A minibinder against alanine racemase

The starting design is a 63-residue minibinder that lays its second helix across a largely helical patch of alanine racemase from Alphaproteobacteria. Nothing here is measured: all structures and effects on binding are computed predictions.

Target sequence: MSGLDRAGAELTIDLAAIRRNYWQLNARLDPDAELGAVVKADAYGLGVSRIAPTLAQAGCKTYFVATLDEGIALRAAVEDATIYVLNGLVAKELEDFFIHRLRPVLNTMGQIERWYDKGQVANKTSVSAALHVDTGMNRLGISTQDVGVLVSGPYKNLSLSLLMSHLACAEEVPHPLNRIQLARFSNVLEVLRPNFRNGVAASFANSSGIFLGSDFHFDLVRAGAALFGINPIPSQANCMSEVLNLKAKIMQVRRVDSPMTVGYGAAHRVKESARIATVPVGYADGFIRSLGGRASAYVGSFCVPVIGRVSMDAITLDVSTVPEDLAQPGAIVDLIGGRRALDDVAGEAGTIGYEMLTRISDRIPRTYLDRAE

Starting binder sequence: SRRRRRRQAERRRRIAYYRRLLARLERALKNAGGDKVPALQQAIVVVRLQLNDEEIELAHEEQ

Computed backbone of the complex, before any changes:
């Protein structure tokens, strides 16, 4: 029994499309560069227990999560993978990094010191860490002053597998900060790499950074949202396959005449006779409240406006332009996906596709499609 | 603009200062006793990165 039959709504996730997105991004890389996957926030709300093995099937060997607990959960799904924890050492206790073979990304001198001190205990150097250096995003990573401290201090025995930084403006190809950060990262690498053992990889680009050119790729790229169909370069046509679809059933249709209103606060005034469909997806499901009066949906090939305020559990659509036999209780409405691209719906909400993905609540049943290639 | 030209002039002055400072630090490192080596290495790394950053910014501003 599908989620449409049980809950009146369903999020369908196309695992084959996710693998195609991985292969497409990988094919754009410098041949010597590796494509890593960012699967933080439960694979952007799509379910890491299903998404991570799917990426492993596509060839992914290196994964990034935000928190220690995300890393522990991911390890259960991908036993042999390399896992980096981007927030580093937020937790007081460090043993879980060693127990689960999780590599922290060290963002501050304090995190570097804590990790170094732990490694000085005998036989604790078997788990490597990453080092994050800020090159202009000013969010995470050590400063130029900290690089000086690191080089001059006792840290040469620190076991590092990765030196990384992060692009602030990669989705805007001509943005001058892209080349400024590239030059800064290259200079920092020249200073840092000789101070550590051979084999420390360099990682700079996110999904959007892949499209800036091969000189941004280094050794390891960290692809996230583009794996899930979000357009890595919004100024260009989206080359990524769509991976999700949110569908819902019409619960009821009623005729409403002028001067009646629809919804909370009487926010929508009906000008002429209209047929109003109610759909069981609201802001508690992640259909962001700002979409009211701004979004559209599809009943078959017919585009219909979302009218009135979004309720906690429901939205209302003006289906007057849809033939009556096609807009009846039980008819399917496309809310996201197909003719309602995720990035477009997110834009109508005043946000980005990342937020739309992560806000789709667990109340909406997931269905995973995995067709053979 | 006048503001842009003033910023560029100030940047060129900082670059010249950092180049002189870096040269002085590198000479000091060659002559240093072991107890002074870590502090000089730290200073050299920091000044080199600051110089590189100023040179990157100037090149961008001249485009």
């Amino acid at each position: 029994m599908s989620g449409l039959d049980r809950a009146g709504a369903e999020l369908t996730i196309d695992l084959a499309a996710i693998r195609r997105n991985y292969w497409q991004l990988n094919a754009r890389l410098d041949p010597d560069a590796e494509l890593g996957a960012v699967v933080k926030a439960d694979a952007y709300g799509l379910g890491v227990s299903r998404i991570a093995p799917t990426l492993a099937q596509a060839g992914c060997k290196t994964y990034f999560v935000a928190t220690l607990d995300e890393g522990i959960a991911l390890r259960a799904a991908v036993e042999d993978a390399t896992i980096y924890v981007l927030n580093g050492l937020v937790a007081k206790e460090l043993e879980d990094f060693f127990i689960h073979r999780l590599r922290p990304v060290l963002n501050t001198m304090g995190q570097i010191e804590r990790w170094y001190d732990k490694g000085q205990v005998a036989n604790k150097t078997s788990v490597s860490a990453a080092l994050h250096v800020d090159t202009g995003m000013n969010r995470l990573g050590i400063s130029t002053q900290d690089v000086g401290v690191l080089v001059s201090g006792p840290y040469k025995n620190l076991s590092l597998s990765l030196l990384m930084s992060h692009l602030a403006c990669a989705e805007e190809v001509p943005h001058p900060l892209n080349r400024i950060q590239l030059a800064r990262f290259s200079n920092v690498l020249e200073v840092l790499r000789p101070n550590f053992r051979n084999g420390v990889a360099a990682s700079f680009a996110n999904s959007s950074g892949i499209f800036l050119g091969s000189d941004f790729h280094f050794d390891l790229v960290r692809a996230g949202a583009a794996l899930f169909g979000i357009n890595p370069i919004p100024s260009q046509a989206n080359c990524m396959s769509e991976v999700l679809n949110l569908k819902a059933k019409i619960m009821q249709v009623r005729r409403v005449d002028s001067p009646m209103t629809v919804g909370y606060g009487a926010a929508h005034r009906v000008k002429e006779s209209a047929r109003i469909a109610t759909v069981p997806v609201g802001y508690a499901d992640g259909f962001i409240r700002s979409l009211g009066g701004r979004a559209s949906a599809y009943v078959g090939s017919f585009c219909v406006p979302v009218i009135g305020r979004v309720s906690m559990d429901a939205i209302t659509l003006d289906v007057s332009t849809v033939p009556e036999d096609l807009a009846q209780p039980g008819a399917i409405v496309d809310l996201i996906g197909g003719r309602r691209a995720l990035d477009d719906v997110a834009g109508e909400a005043g946000t980005i596709g990342y937020e739309m993905l992560t806000r789709i609540s667990d109340r909406i049943p997931r269905t995973y499609l995995d067709r053979a290639e | 603009s006048r503001r842009r030209r003033r910023r560029q002039a100030e940047r060129r002055r900082r670059i010249a200062y950092y180049r002189r400072l870096l040269a002085r630090l590198e000479r000091a490192l060659k002559n240093a006793g072991g107890d002074k080596v870590p502090a000089l290495q730290q200073a050299i790394v920091v000044v080199r990165l600051q110089l590189n950053d100023e040179e990157i910014e100037l090149a961008h501003e001249e485009q």

At one end of the interface, the binder's Gln42, Val45 and Val46 meet the target helix around Gly148. In the middle, the binder's Leu49 reaches between that helix and another, which carries Asn187. The binder's Asn52, Asp53, Ile56, Glu57 and His60 then follow this other target helix past Arg184 and Ile180. Each candidate is made from, and compared with, the best design so far, called the parent.

The first candidate has asparagine in place of Gln42 and phenylalanine in place of Asn52. Gln42 rests on the target's Gly148 and Val149 and hydrogen-bonds to Ser152, while Asn52 touches the target's Asn187. The candidate is predicted to bind worse and is dropped. Asn42 touches Gly148 and Ser152 without the hydrogen bond, Phe52 stays on Asn187, and the binder's Asp53 stops packing against the target's Arg184. Either the lost contacts or an aromatic ring beside a polar amide could be responsible.

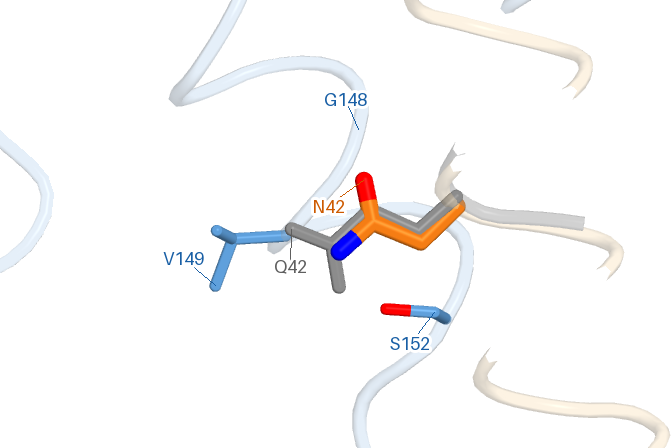
Asparagine in place of Gln42 near the target's Gly148, Val149 and Ser152, with the old side chain gray, the new one orange and target residues blue. Only one of the repeated predictions is pictured each time, with dashes for its possible hydrogen bonds; the discussion ignores those that don't recur across predictions.

Next come lysine in place of Leu49 and methionine in place of Gln50. Leu49 sits among the target's Thr144, Val147, Asn187 and Val188, whereas Gln50 only grazes Thr144 and Gln145. This candidate ranks far lower, and the parent stays. It cannot be placed reliably on the target, so its contacts are unknown. Burying a charge among valines is a likely cost, though the methionine's share cannot be separated.

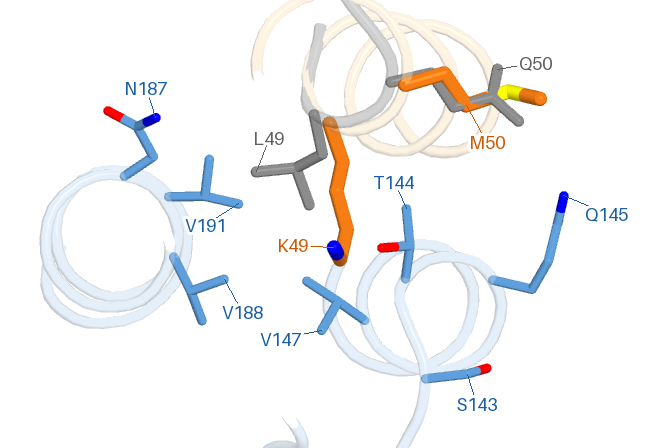
Lysine in place of Leu49 and methionine in place of Gln50, overlaid on the parent's pose near the target's Thr144, Gln145, Val147 and Val188.

Another candidate carries leucine in place of Gln41 and alanine in place of His60. Gln41 has no lasting contact with the target, and His60 lies against its Pro176 and Ile180. The result is a better predicted binder, and both edits are carried forward. Leu41 also makes no lasting contact, and Ala60 keeps only Ile180, so the contacts do not explain the gain. Both new residues favor helices and may steady the binding helix.

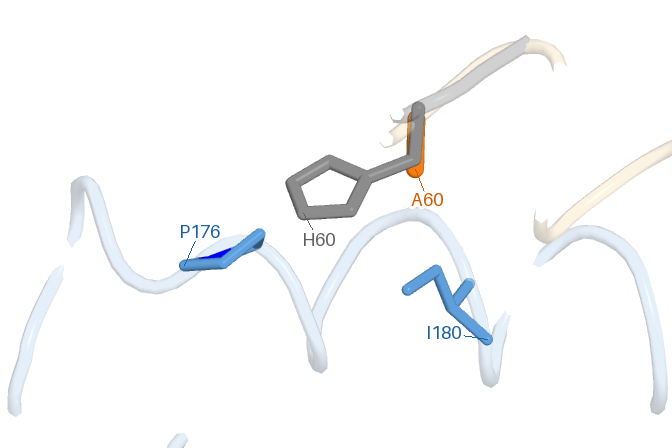
Alanine in place of His60, with the target's Pro176 and Ile180.

This parent receives glutamine in place of Glu55 and threonine in place of Ile56. Glu55 does not consistently reach the target, while Ile56 leans on its Ile180, Ala183 and Arg184. The pair ranks lower and is not kept. Thr56 holds Ile180 and Ala183 but loses Arg184. A smaller, more polar side chain probably covers this surface less well, although the edit at 55 may also matter.

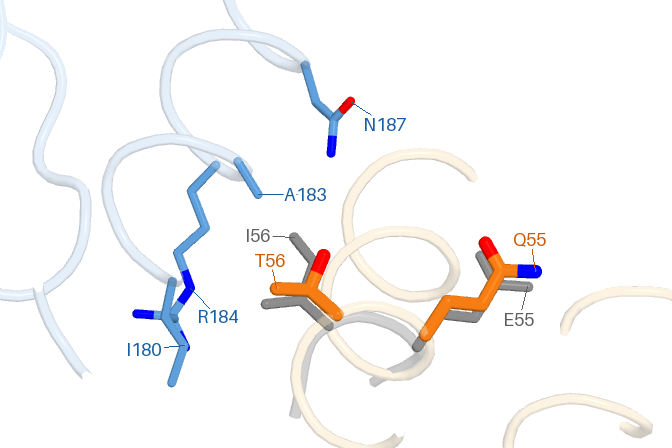
Threonine in place of Ile56 and glutamine in place of Glu55, with the target's Ile180, Ala183, Arg184 and Asn187.

The following edits are asparagine in place of Asp53 and valine in place of Ile56. Both old residues pack against the target's Arg184, and Asp53 also forms a salt bridge with it. This is a poorer predicted binder, so the parent stands. Asn53 still touches the arginine, with a hydrogen bond replacing the salt bridge, and Val56 reaches only the target's Ile180 and Ala183. Each edit plausibly loosens the hold on Arg184, one by removing a charge and the other a carbon.

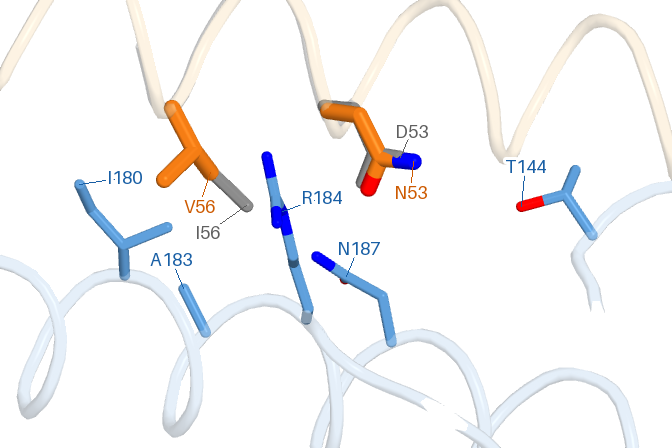
Valine in place of Ile56 and asparagine in place of Asp53, near the target's Ile180, Ala183 and Arg184.

Proline in place of Leu49 is then combined with methionine in place of Ala60. In this parent, Leu49 touches the target's Val191 as well as its earlier partners, and Ala60 touches Ile180. The candidate is predicted to bind far worse and is discarded. No dependable bound arrangement emerges. Proline lacks the backbone amide hydrogen that a helix needs, making it the likelier cause, but it is not tested alone.

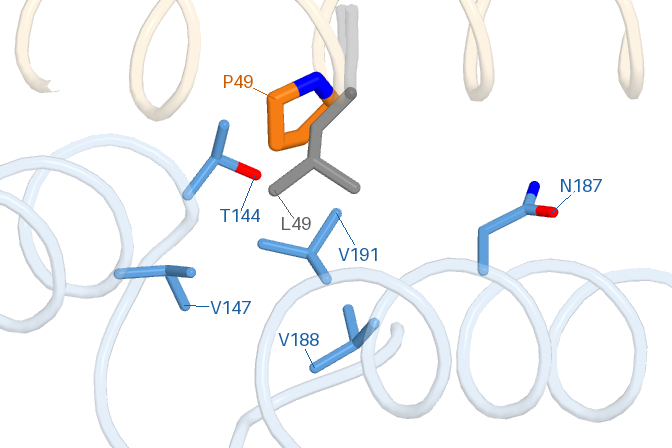
Proline in place of Leu49, overlaid on the parent's pose with the target's Thr144, Val147, Asn187, Val188 and Val191.

A single edit follows: leucine in place of Glu57, which forms a salt bridge with the target's Arg184. The candidate ranks higher and becomes the parent. Leu57 settles against the target's Ile180, giving up that bridge, and the binder's Asp53 loses its packing on Arg184. Exposed salt bridges often contribute little because water competes for both charges, so covering the nonpolar Ile180 may be worth more.

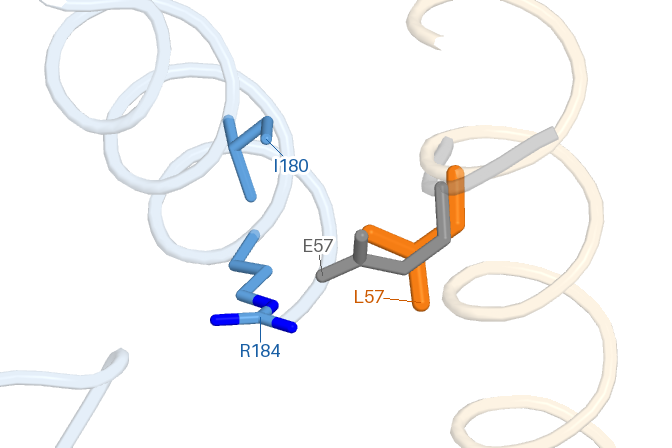
Leucine in place of Glu57, with the target's Ile180 and Arg184.

The next candidate has glutamate in place of Ala60, another neighbor of the target's Ile180. It ranks about level with the parent, which is retained. Glu60 touches Ile180 too, suggesting that this position near the binder's end has room for a longer side chain whose charge can stay in water.

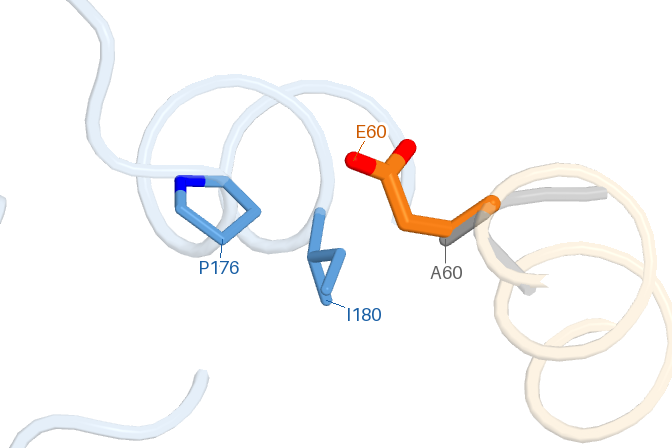
Glutamate in place of Ala60, with the target's Pro176 and Ile180.

Asparagine in place of Gln42 returns, now with glutamine in place of Asn52. In the parent, Gln42 touches the target's Gly148 and Val149, and Asn52 its Asn187. This combination is predicted to bind better, and both edits are adopted. Asn42 touches only Gly148, Gln52 remains on Asn187, and the binder's Val46 eases off the target's Gln145. These contacts offer no clear reason for the gain. The contrast with the first candidate hints that glutamine suits position 52 better than phenylalanine, though the parents differ too.

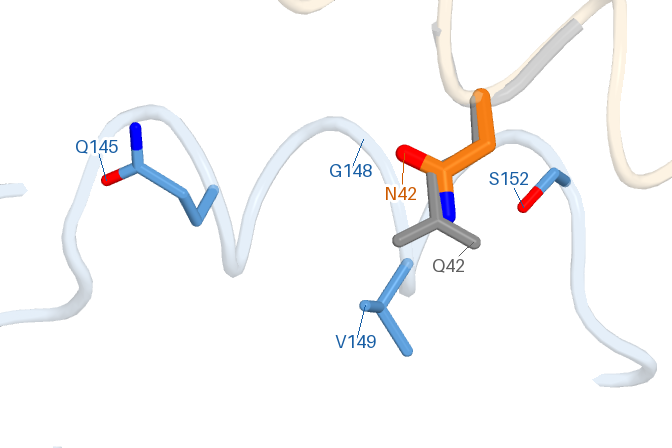
Asparagine in place of Gln42, with the target's Gln145, Gly148, Val149 and Ser152.

The new parent is given tryptophan in place of Ile56, which spans the target's Ile180, Ala183 and Arg184. The result is a far poorer predicted binder, and isoleucine stays. Trp56 keeps Ile180 and Ala183 but exchanges Arg184 for the target's Arg179. Elsewhere on the binder, Asp53 regains its packing on Arg184 and Ala60 loses Ile180. The large ring seems to shift this end of the helix. Since threonine and valine also lose Arg184, fit probably matters more here than bulk.

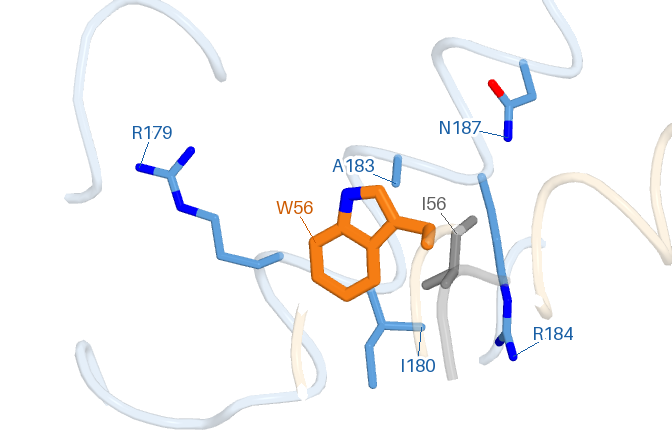
Tryptophan in place of Ile56, near the target's Arg179, Ile180, Ala183 and Arg184.

Histidine then appears in place of both Leu41 and Gln52. Leu41 merely brushes the target's Ser152, and Gln52 rests on its Asn187. The candidate ranks lower and is set aside. His41 picks up the target's Val151 and His52 keeps Asn187, so the contacts leave the decline unexplained, and neither edit can be singled out.

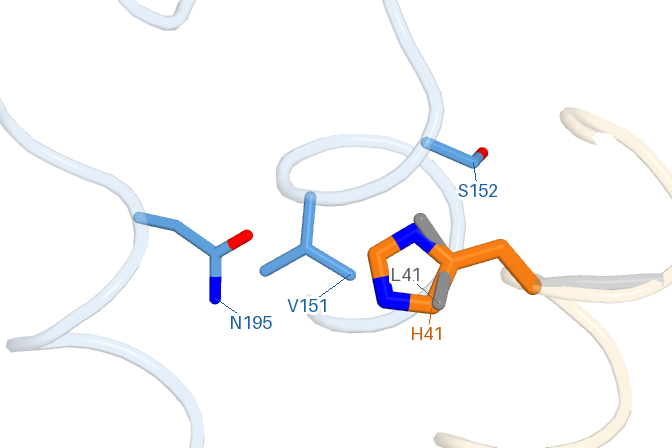
Histidine in place of Leu41, with the target's Val151, Ser152 and Asn195.

On the binder's first helix, glutamate goes in place of Leu29, which has no persistent contact with the target. Predicted binding is essentially unchanged, and the edit is not taken up. Glu29 likewise stays clear of the target, which probably explains the indifference.

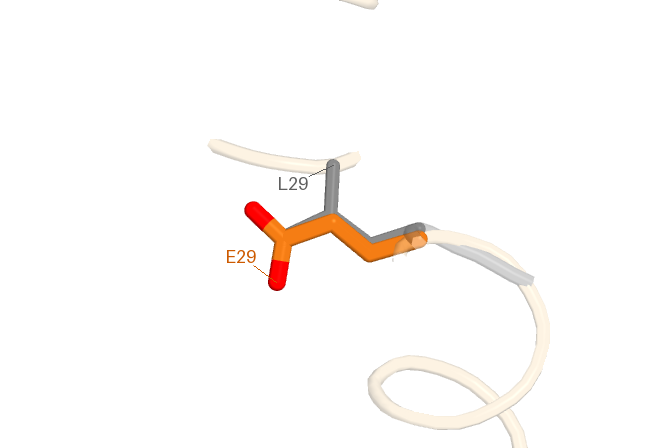
Glutamate in place of Leu29, with no target residue near enough to be drawn.

Back on the second helix, threonine is tried in place of Gln52, the partner of the target's Asn187. This candidate is predicted to bind worse, so glutamine remains. Thr52 still touches Asn187, but this lone edit shows that glutamine is preferred to it. Threonine's shorter reach, or its branching near the backbone, which helices tolerate poorly, may be the reason.

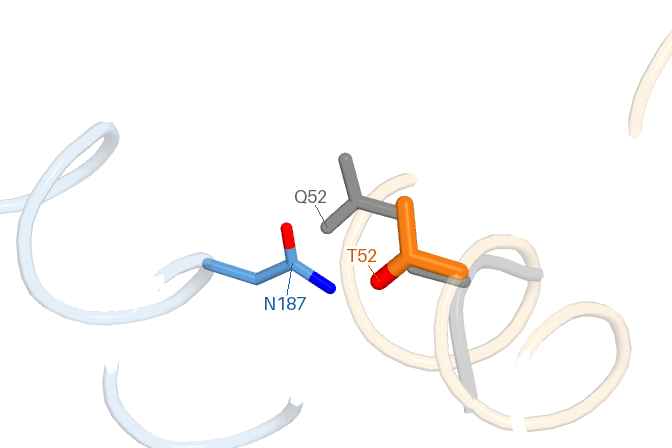
Threonine in place of Gln52, with the target's Asn187.

Another candidate has methionine in place of Leu57, which lies on the target's Ile180. The two designs rank about equally, and leucine is kept. Met57 covers the same residue, and the binder's Val46 regains the target's Gln145. Either nonpolar side chain appears to serve at position 57.

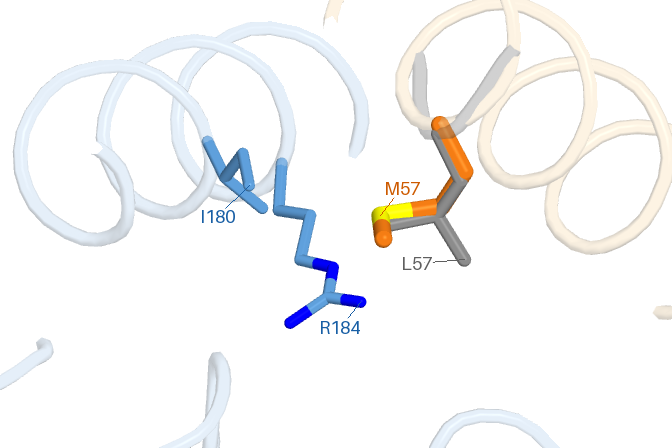
Methionine in place of Leu57, with the target's Ile180 and Arg184.

Leucine in place of Val46 is paired with lysine in place of Ala60. Val46 only skims the target's Thr144, Gln145 and Gly148, while Ala60 sits on its Ile180. The candidate ranks far lower and is dropped. Its position on the target is too uncertain to give contacts. Leucine may crowd a close approach between helices, or lysine may be repelled by nearby target arginines; the tolerance of glutamate at 60 does not settle which.

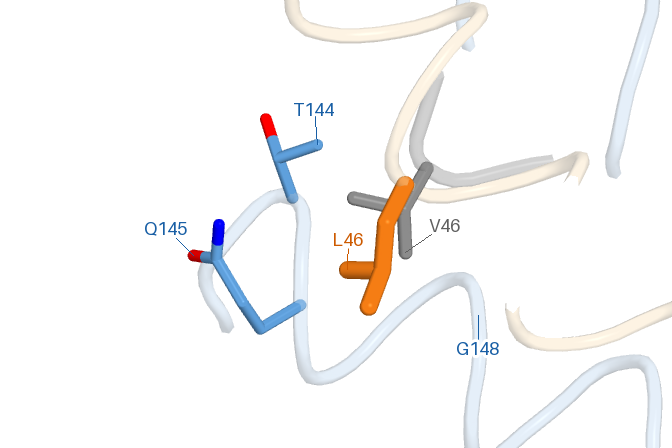
Leucine in place of Val46, overlaid on the parent's pose with the target's Thr144, Gln145 and Gly148.

Alanine in place of Val37 comes with threonine in place of Val45. Val37 has no regular partner on the target, whereas Val45 nestles against its Val147, Gly148, Val151 and Val191. The candidate is predicted to bind about as well as the parent, which stays. Ala37 remains out of contact, Thr45 keeps only Val147 and Gly148, and the binder's Val46 recovers the target's Gln145. Threonine's valine-like shape may preserve enough of the fit.

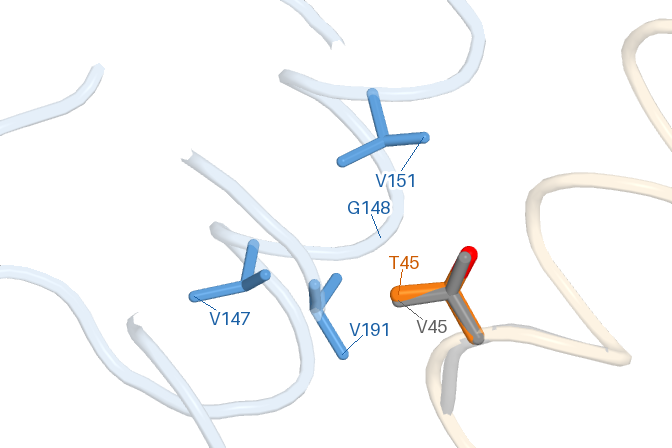
Threonine in place of Val45, with the target's Val147, Gly148, Val151 and Val191.

The best design overall is the parent carrying Leu41, Asn42, Gln52, Leu57 and Ala60. It ranks far higher than the starting design, and its interface is modelled with confidence.

Final binder sequence: SRRRRRRQAERRRRIAYYRRLLARLERALKNAGGDKVPALLNAIVVVRLQLQDEEILLAAEEQ

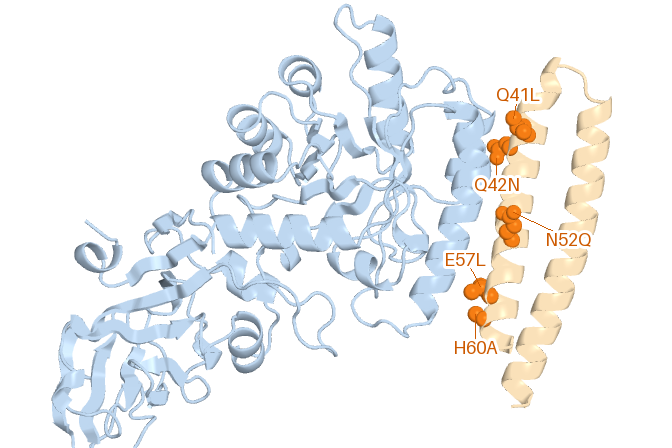
The whole final complex, with the target pale blue, the binder pale orange and side chains that differ from the start as orange spheres.

Against this target, the predictions favor an unbroken helix with a stripe of moderately sized nonpolar side chains. The binder's Val45 and Leu49 cover the target's valine-rich patch, with threonine apparently tolerated at 45. Isoleucine at 56 spans the target's Ile180, Ala183 and Arg184, and a nonpolar residue at 57, leucine or methionine, covers Ile180. Beside the stripe, the favored polar residues are aspartate at 53 to pair with the target's Arg184 and glutamine at 52 against its Asn187, accompanied by asparagine at 42 over its Gly148. Position 60 accepts alanine or glutamate.

The predictions disfavor tryptophan at 56 and threonine at 52. Less certainly, because the evidence comes from paired edits, they also argue against lysine or proline at 49, smaller side chains at 56, loss of the charge at 53, aromatic rings at 52, and leucine at 46 together with lysine at 60.